The target is an ASCH domain-containing protein from Alphaproteobacteria: MLVKIFEDQTQIAAAEVYALDPPMGVAVARLTPTEAYDSKRHANVIDGEFFGDRGDILQIETDDGTAIVCRVISIQDYPTLNERYVEMIGITEPSFEKLFADHPDFMSYWGR

The starting design is a minibinder of 63 residues: MNQEQKDKLRDDAYDVYLAGMKVINGVISKHGPDKVEKARAKRDSRPEFMKFFMRVFEAVASQ

Predicted structure:
Amino acid sequence: MLVKIFEDQTQIAAAEVYALDPPMGVAVARLTPTEAYDSKRHANVIDGEFFGDRGDILQIETDDGTAIVCRVISIQDYPTLNERYVEMIGITEPSFEKLFADHPDFMSYWGR
Amino acid sequence: MNQEQKDKLRDDAYDVYLAGMKVINGVISKHGPDKVEKARAKRDSRPEFMKFFMRVFEAVASQ
Repeated sequence: MLVKIFEDQTQIAAAEVYALDPPMGVAVARLTPTEAYDSKRHANVIDGEFFGDRGDILQIETDDGTAIVCRVISIQDYPTLNERYVEMIGITEPSFEKLFADHPDFMSYWGR
Repeated sequence: MNQEQKDKLRDDAYDVYLAGMKVINGVISKHGPDKVEKARAKRDSRPEFMKFFMRVFEAVASQ
């Protein structure tokens, strides 16, 4: 499942969801930044060090444009590895079942 | 537990998870062998700690 991440009207990244924790409403995705992405502005964590809650300026949508309401958006950047991730924590709307009914981790329950 | 109690437990769980990750990453930073291996360890420990920690809190919620 693909999602898009925005600051205001500017897409800063796309992400592919690869792991779920349905009871806690958590989805974890691999992040693919756009040219508008800036780790100092958008990432909560850089190489494991927490720099602040920057997710407050971010919005996430499904690929078809449906807004995802979640409690925390946490981008985690590992420049030493050239890898980036985003945690979506506390997803409440759309319902987790509506978003991920067809995802292998949701169908196998508890994301193994 | 009722739904309000479960929601509050989830809020506390997220706070503990974030605090625990800060401690884990601090230990890796202090004792890891080099920059690349530290970054790998931080990257790899996060999803495993999330899974482990959430299962503990789910077990508490089912009491």

The site lies across several target strands, which present the charged Asp21, Arg71, Glu83 and Glu87 among Tyr78, Tyr85 and Ile89. Helical stretches add Pro23, Met24, Thr80 and Leu81, and a loop supplies Asp47 and Gly48. The binder meets this surface with two helices.

Every structure and binding outcome here comes from computation, with no experiment behind it. Each step makes one or two swaps in the best binder so far, the parent sequence, and is judged against it.

What happens with histidine in place of Arg46, in the binder's second helix? Computed binding goes down, and the swap is dropped. The arginine rests against the target's Gln76 and forms a salt bridge with its Glu87. The variant has no reliable bound structure, but histidine, shorter and usually neutral, would be unlikely to keep that bridge.

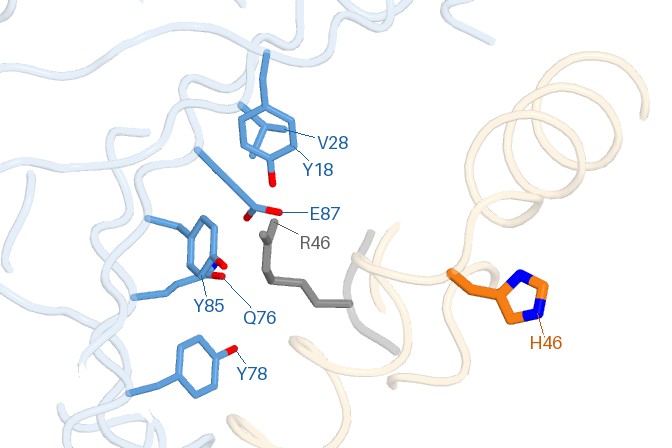
Histidine (orange) in place of Arg46 (gray) is overlaid on the parent's pose, with target residues, including Gln76 and Glu87, in blue. Dashes in these pictures mark polar contacts in a single prediction; the text follows the consensus of the predictions, so the two can differ.

How does isoleucine in place of Arg43, a turn earlier, compare? It too is predicted to weaken binding, so arginine stays. Arg43 lies along the target's Tyr78, Leu81 and Tyr85 and pairs with its Glu83. The new contacts are uncertain, though isoleucine offers neither the same reach nor the charge.

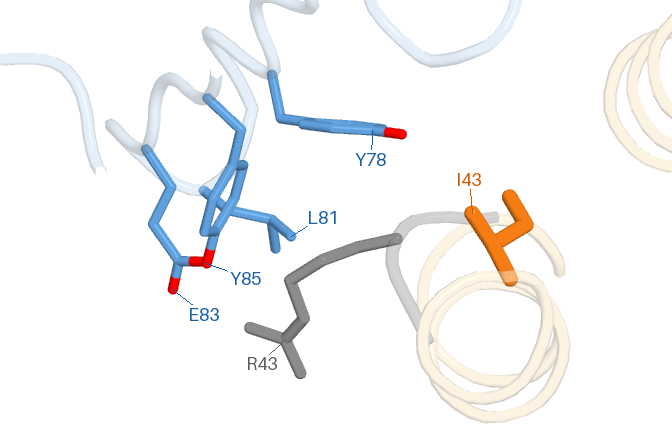
Isoleucine in place of Arg43 is laid onto the parent's pose beside target Tyr78, Leu81, Glu83 and Tyr85.

What about isoleucine in place of Lys42 with valine in place of Arg55, both in the second helix? Computed binding is essentially unchanged, and neither swap is kept. Position 42 trades a hydrogen bond to the backbone of target Asp47 for contact with target Tyr78, while still touching Gly48. Arg55 only grazes the target's Trp110, and valine finds no lasting partner. Binder Ala13 also picks up target Met24, so the added packing may offset the lost bond.

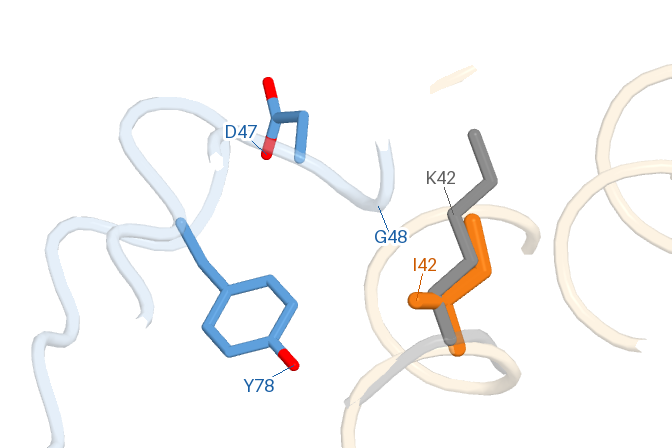
Isoleucine in place of Lys42 appears with target Asp47, Gly48 and Tyr78.

What does isoleucine in place of Tyr14 do in the first helix? The design is predicted to bind far more tightly and becomes the parent sequence. Tyrosine touches the target's Ile89, whereas isoleucine also meets its Met24 and Arg71. Nearby on the binder, Asp11 gains a backbone hydrogen bond to that arginine, Asp15 forms a salt bridge with it, and Ala13 reaches Met24. Binder Met54 and Glu58 lose touch with target Met24 and Pro23, respectively. The compact side chain plausibly lets the first helix settle closer than the bulky ring allows.

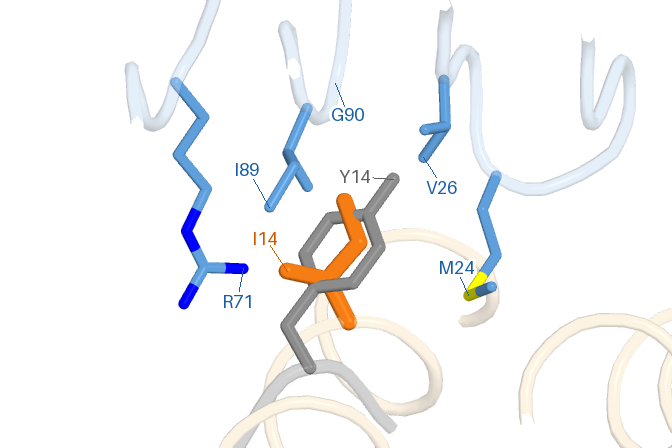
Isoleucine in place of Tyr14 is shown among target Met24, Arg71 and Ile89.

Farther along that helix, what follows from phenylalanine in place of Ser29? The result is a large predicted loss, and serine is retained. Its hydroxyl makes a hydrogen bond to the target's Glu49, which phenylalanine cannot do, and the ring finds no stable contact in return. Binder Lys42 also loses a salt bridge to that glutamate, suggesting that the swap disturbs a small polar network.

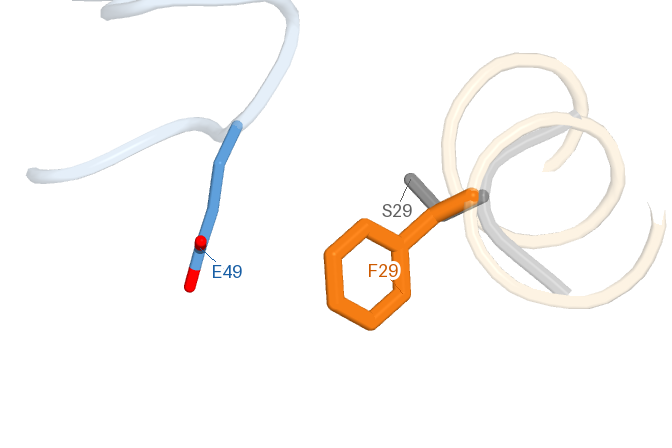
Phenylalanine in place of Ser29 is drawn with target Glu49.

How does the second helix take isoleucine in place of Val36 plus lysine in place of Met54? Computed binding goes down sharply, and the pair is discarded. Val36 touches target Thr80, while Met54 sits against target Asp21, Pro23 and Tyr109. Lysine might seem a natural partner for the aspartate, but the variant cannot be placed reliably, and either swap could be responsible.

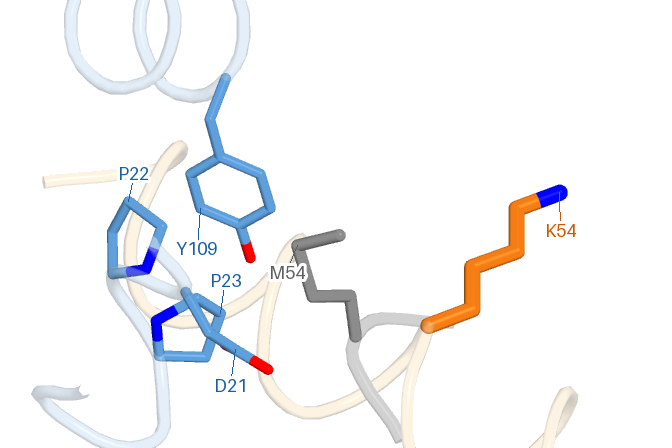
Lysine in place of Met54 is superimposed on the parent's pose near target Asp21, Pro23 and Tyr109.

And valine in place of Arg10, in the first helix? This binder is predicted to bind much more weakly, so the parent sequence stands. Arg10 leans on the target's Met24, a reminder that arginine's long chain can supply packing as well as charge. Valine's contacts are unresolved; it may be too short, and it is also less suited to a helix.

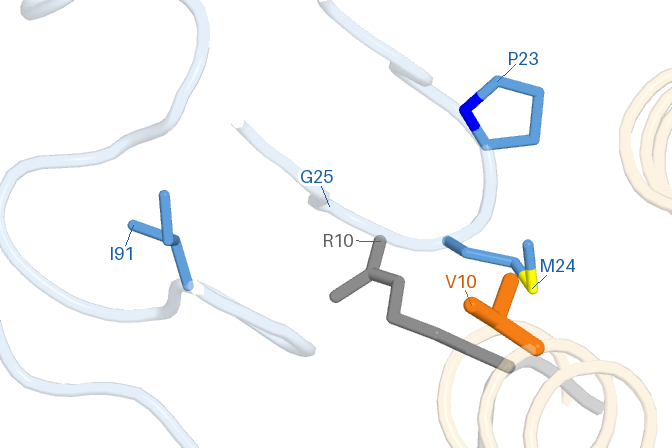
Valine in place of Arg10 is set on the parent's pose by target Pro23 and Met24.

What comes of tyrosine in place of Val36 alone? The predicted effect is strongly negative, and valine remains. No dependable complex emerges, but the spot against target Thr80 may have little room for a ring. That would also fit the earlier loss with isoleucine here, although a second swap clouds that case.

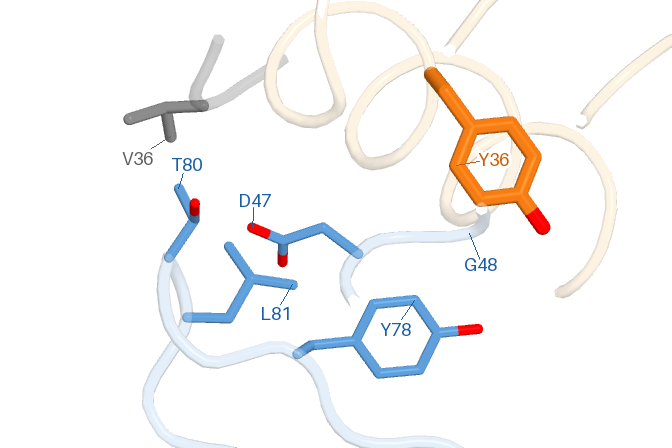
Tyrosine in place of Val36 is overlaid on the parent's pose with target Tyr78, Thr80 and Leu81.

Where does threonine in place of Met54 lead? It is predicted to strengthen binding and is carried forward. Methionine packs against the target's Asp21, Pro23 and Tyr109; threonine keeps the tyrosine contact and makes a hydrogen bond to Asp21. A small hydroxyl group probably suits that carboxylate better than a long nonpolar chain does.

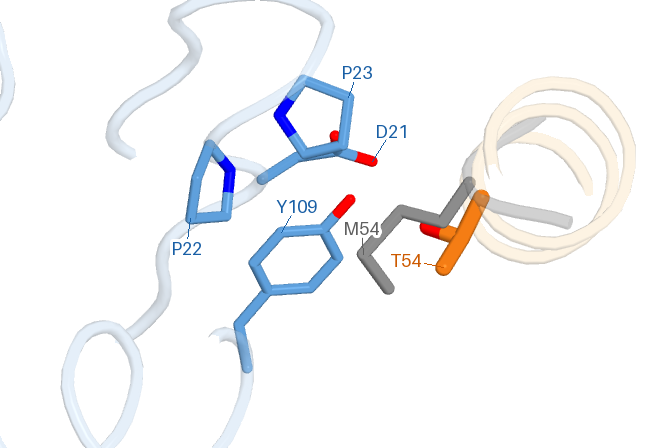
Threonine in place of Met54 appears beside target Asp21, Pro23 and Tyr109.

What if valine in place of Arg10 comes with histidine in place of Tyr17, also in the first helix? Together they give a large predicted loss and are set aside. Both original residues touch target Met24, and Tyr17 also packs against and hydrogen-bonds to target Glu87. Histidine might fall short of that glutamate, but the binder's position is uncertain, and since the valine is costly alone in an earlier parent, histidine's share is unknown.

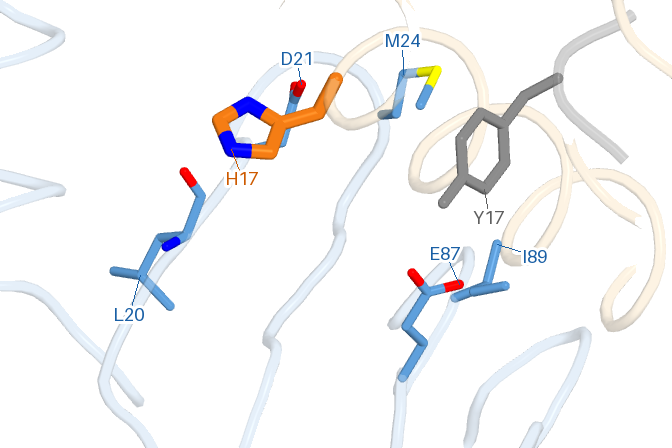
Histidine in place of Tyr17 is laid onto the parent's pose near target Met24, Glu87 and Ile89.

How does the first helix respond to glycine in place of Asp11? Computed binding falls steeply, so aspartate stays. Asp11 holds the target's Arg71 through a salt bridge and a backbone hydrogen bond. There is no trustworthy model of the new interface, but glycine removes the charge and may loosen the helix as well.

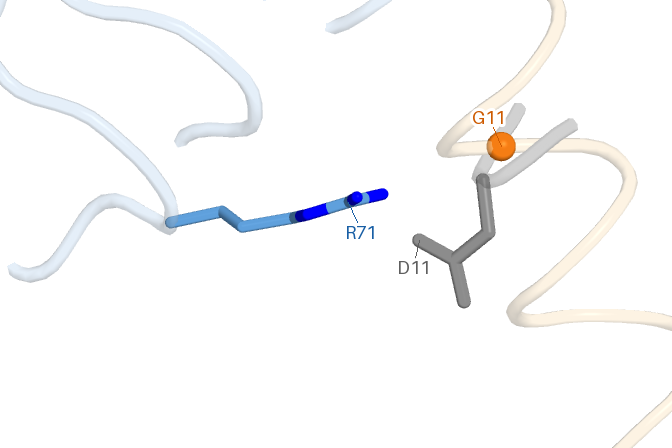
Glycine in place of Asp11 is shown on the parent's pose with target Arg71.

What of leucine in place of Arg46? The variant is predicted to bind far more weakly and is not kept. Leucine touches the target's Glu87, but the salt bridge and the contact with its Gln76 are gone. Binder Tyr17 and Phe53 also leave target Met24, and binder Thr54 shifts its packing from target Tyr109 to Asp21 and Pro23. Taken with the histidine result, this points to a need for a long, positive side chain.

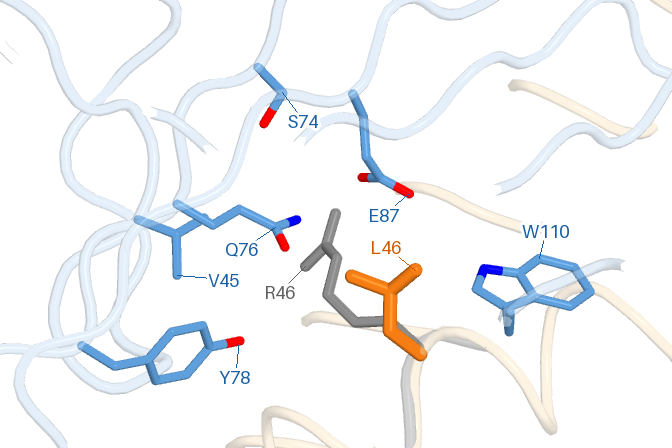
Leucine in place of Arg46 is drawn among target Gln76, Tyr78 and Glu87.

What results from one swap in each helix, valine in place of Ile14 and isoleucine in place of Arg40? The predicted loss is large, and both are rejected. Ile14 fits against target Arg71 and Ile89, and Arg40 against target Leu81. Shortening either could leave a gap, but without a settled structure or separate swaps the cause stays open.

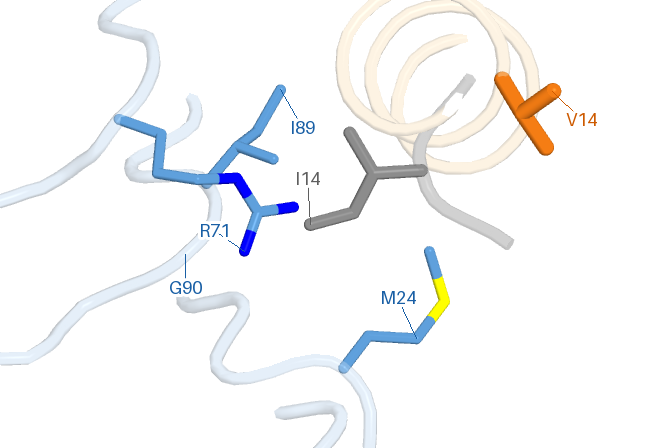
Valine in place of Ile14 appears with target Met24, Arg71 and Ile89.

How do asparagine in place of Arg10 and arginine in place of Asp15 fare in the first helix? They are predicted to weaken binding greatly, leaving the parent sequence as it is. Arg10 contacts target Met24, and Asp15 pairs with target Arg71. The new arrangement is unclear. Reversing the charge could repel Arg71 and asparagine could miss Met24, but this step cannot separate the two.

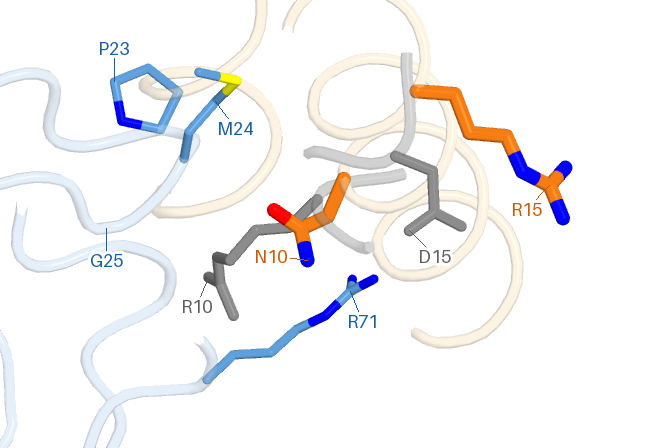
Asparagine in place of Arg10 and arginine in place of Asp15 are overlaid on the parent's pose with target Met24 and Arg71.

In the same helix, what about glutamate in place of Lys8 with leucine in place of Lys22? Computed binding goes far down, and both lysines remain. Lys8 has no persistent target partner, while Lys22 rests on the target's Phe50. The variant yields no reliable complex, and these contacts do not explain so large a change.

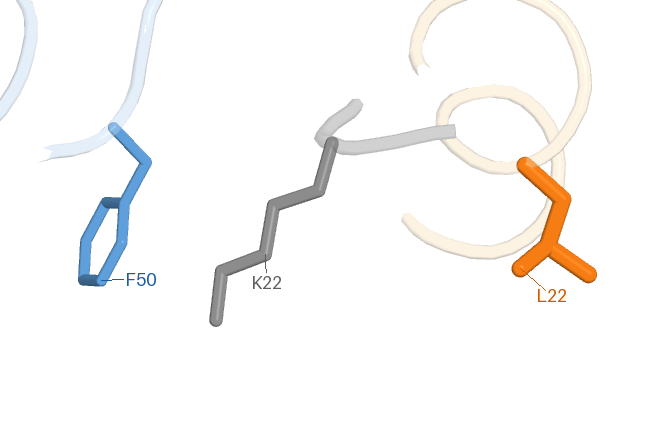
Leucine in place of Lys22 is set on the parent's pose beside target Phe50.

What does methionine in place of Arg43 bring? Its predicted effect is strongly negative, so arginine is kept. A long, flexible methionine could in principle lie along the target's Tyr78, Leu81 and Tyr85, though its placement is undetermined. Like isoleucine, it cannot form the salt bridge to target Glu83, which suggests that nonpolar contact alone is insufficient here.

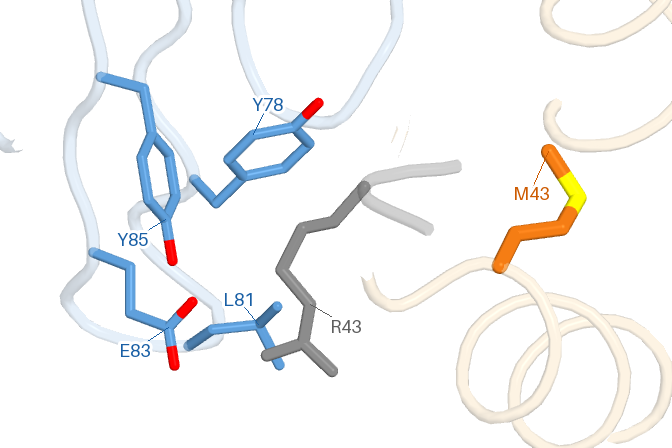
Methionine in place of Arg43 is superimposed on the parent's pose among target Tyr78, Leu81, Glu83 and Tyr85.

What happens when the first helix carries glutamate in place of Gly26 and aspartate in place of Ser29? The design is predicted to bind much more weakly and is dropped. Gly26 makes no regular contact, while Ser29 hydrogen-bonds to the target's Glu49. Added acids might repel that glutamate, but their positions are uncertain and neither is tested alone.

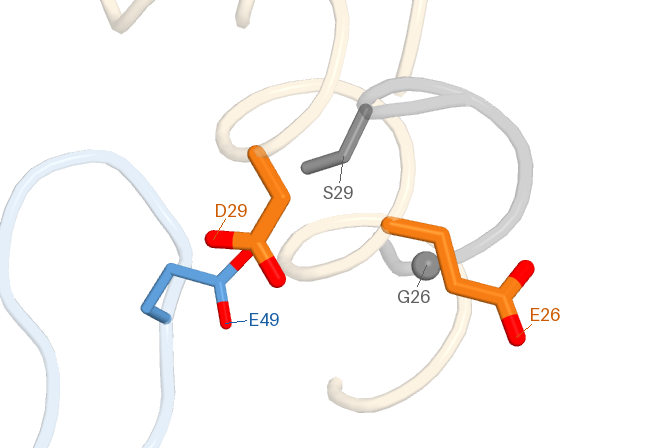
Glutamate in place of Gly26 and aspartate in place of Ser29 are laid onto the parent's pose near target Glu49.

And isoleucine in place of Phe57, late in the second helix? This brings a large predicted loss, and phenylalanine stays. It lies against the target's Pro23, and aromatic faces often pair well with proline rings. The variant has no clear bound arrangement, but a smaller, branched side chain presumably cannot offer the same surface.

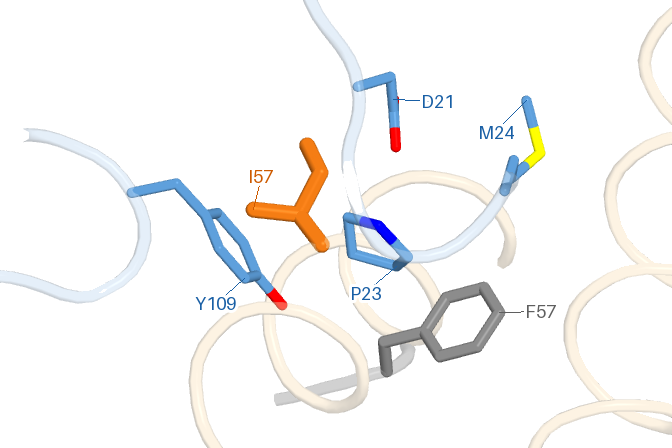
Isoleucine in place of Phe57 is shown on the parent's pose with target Pro23 and Met24.

What comes of leucine in place of Ala13 in the first helix and isoleucine in place of Phe53 in the second? Computed binding goes up, and both swaps are kept. Each original residue touches the target's Met24; isoleucine preserves that contact, while leucine only brushes it. Binder Tyr17 trades target Met24 for Ile89, and binder Thr54 trades target Tyr109 for packing against Asp21 and Pro23. Redistributing bulk around Met24 may improve the fit, though neither swap can be credited alone.

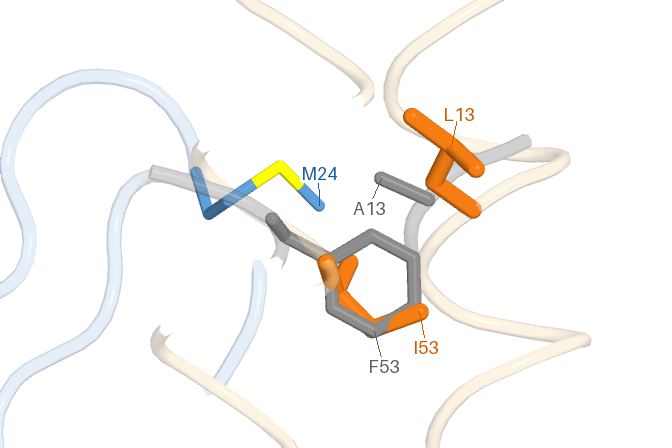
Leucine in place of Ala13 and isoleucine in place of Phe53 are drawn with target Met24.

The best design overall carries Leu13, Ile14, Ile53 and Thr54, and is predicted to bind far more tightly than the start: MNQEQKDKLRDDLIDVYLAGMKVINGVISKHGPDKVEKARAKRDSRPEFMKFITRVFEAVASQ

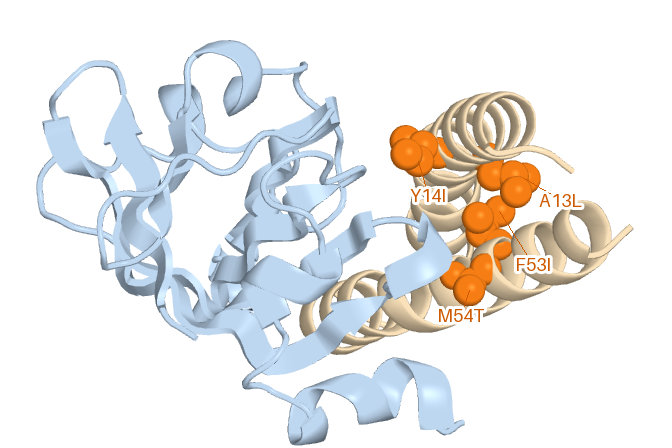
The whole final complex shows the target in pale blue and the binder in pale orange, with side chains that differ from the start as orange spheres.

So what does this target want from a binder? On the first helix, the predictions favor isoleucine over tyrosine at position 14, against target Arg71 and Ile89, with acids at 11 and 15 to pair with that arginine. They also favor a long arginine at 10 beside target Met24. Binder Tyr17 supplies a hydrogen bond to target Glu87, though its separate worth is untested.

On the second helix, they favor arginines at 43 and 46, which combine packing with salt bridges to target Glu83 and Glu87. A small valine at 36 suits target Thr80, threonine at 54 offers a hydroxyl to target Asp21, and an aromatic ring at 57 covers target Pro23. Around the target's Met24, binder Leu13 and Ile53 are favored as a pair.

The predictions argue against neutral replacements for the binder's Asp11, Arg43 and Arg46, large rings at 29 and 36, and smaller branched residues at 10 and 57. More tentatively, since the evidence comes from paired swaps, they discourage placing like charges near the target's Arg71 and Glu49.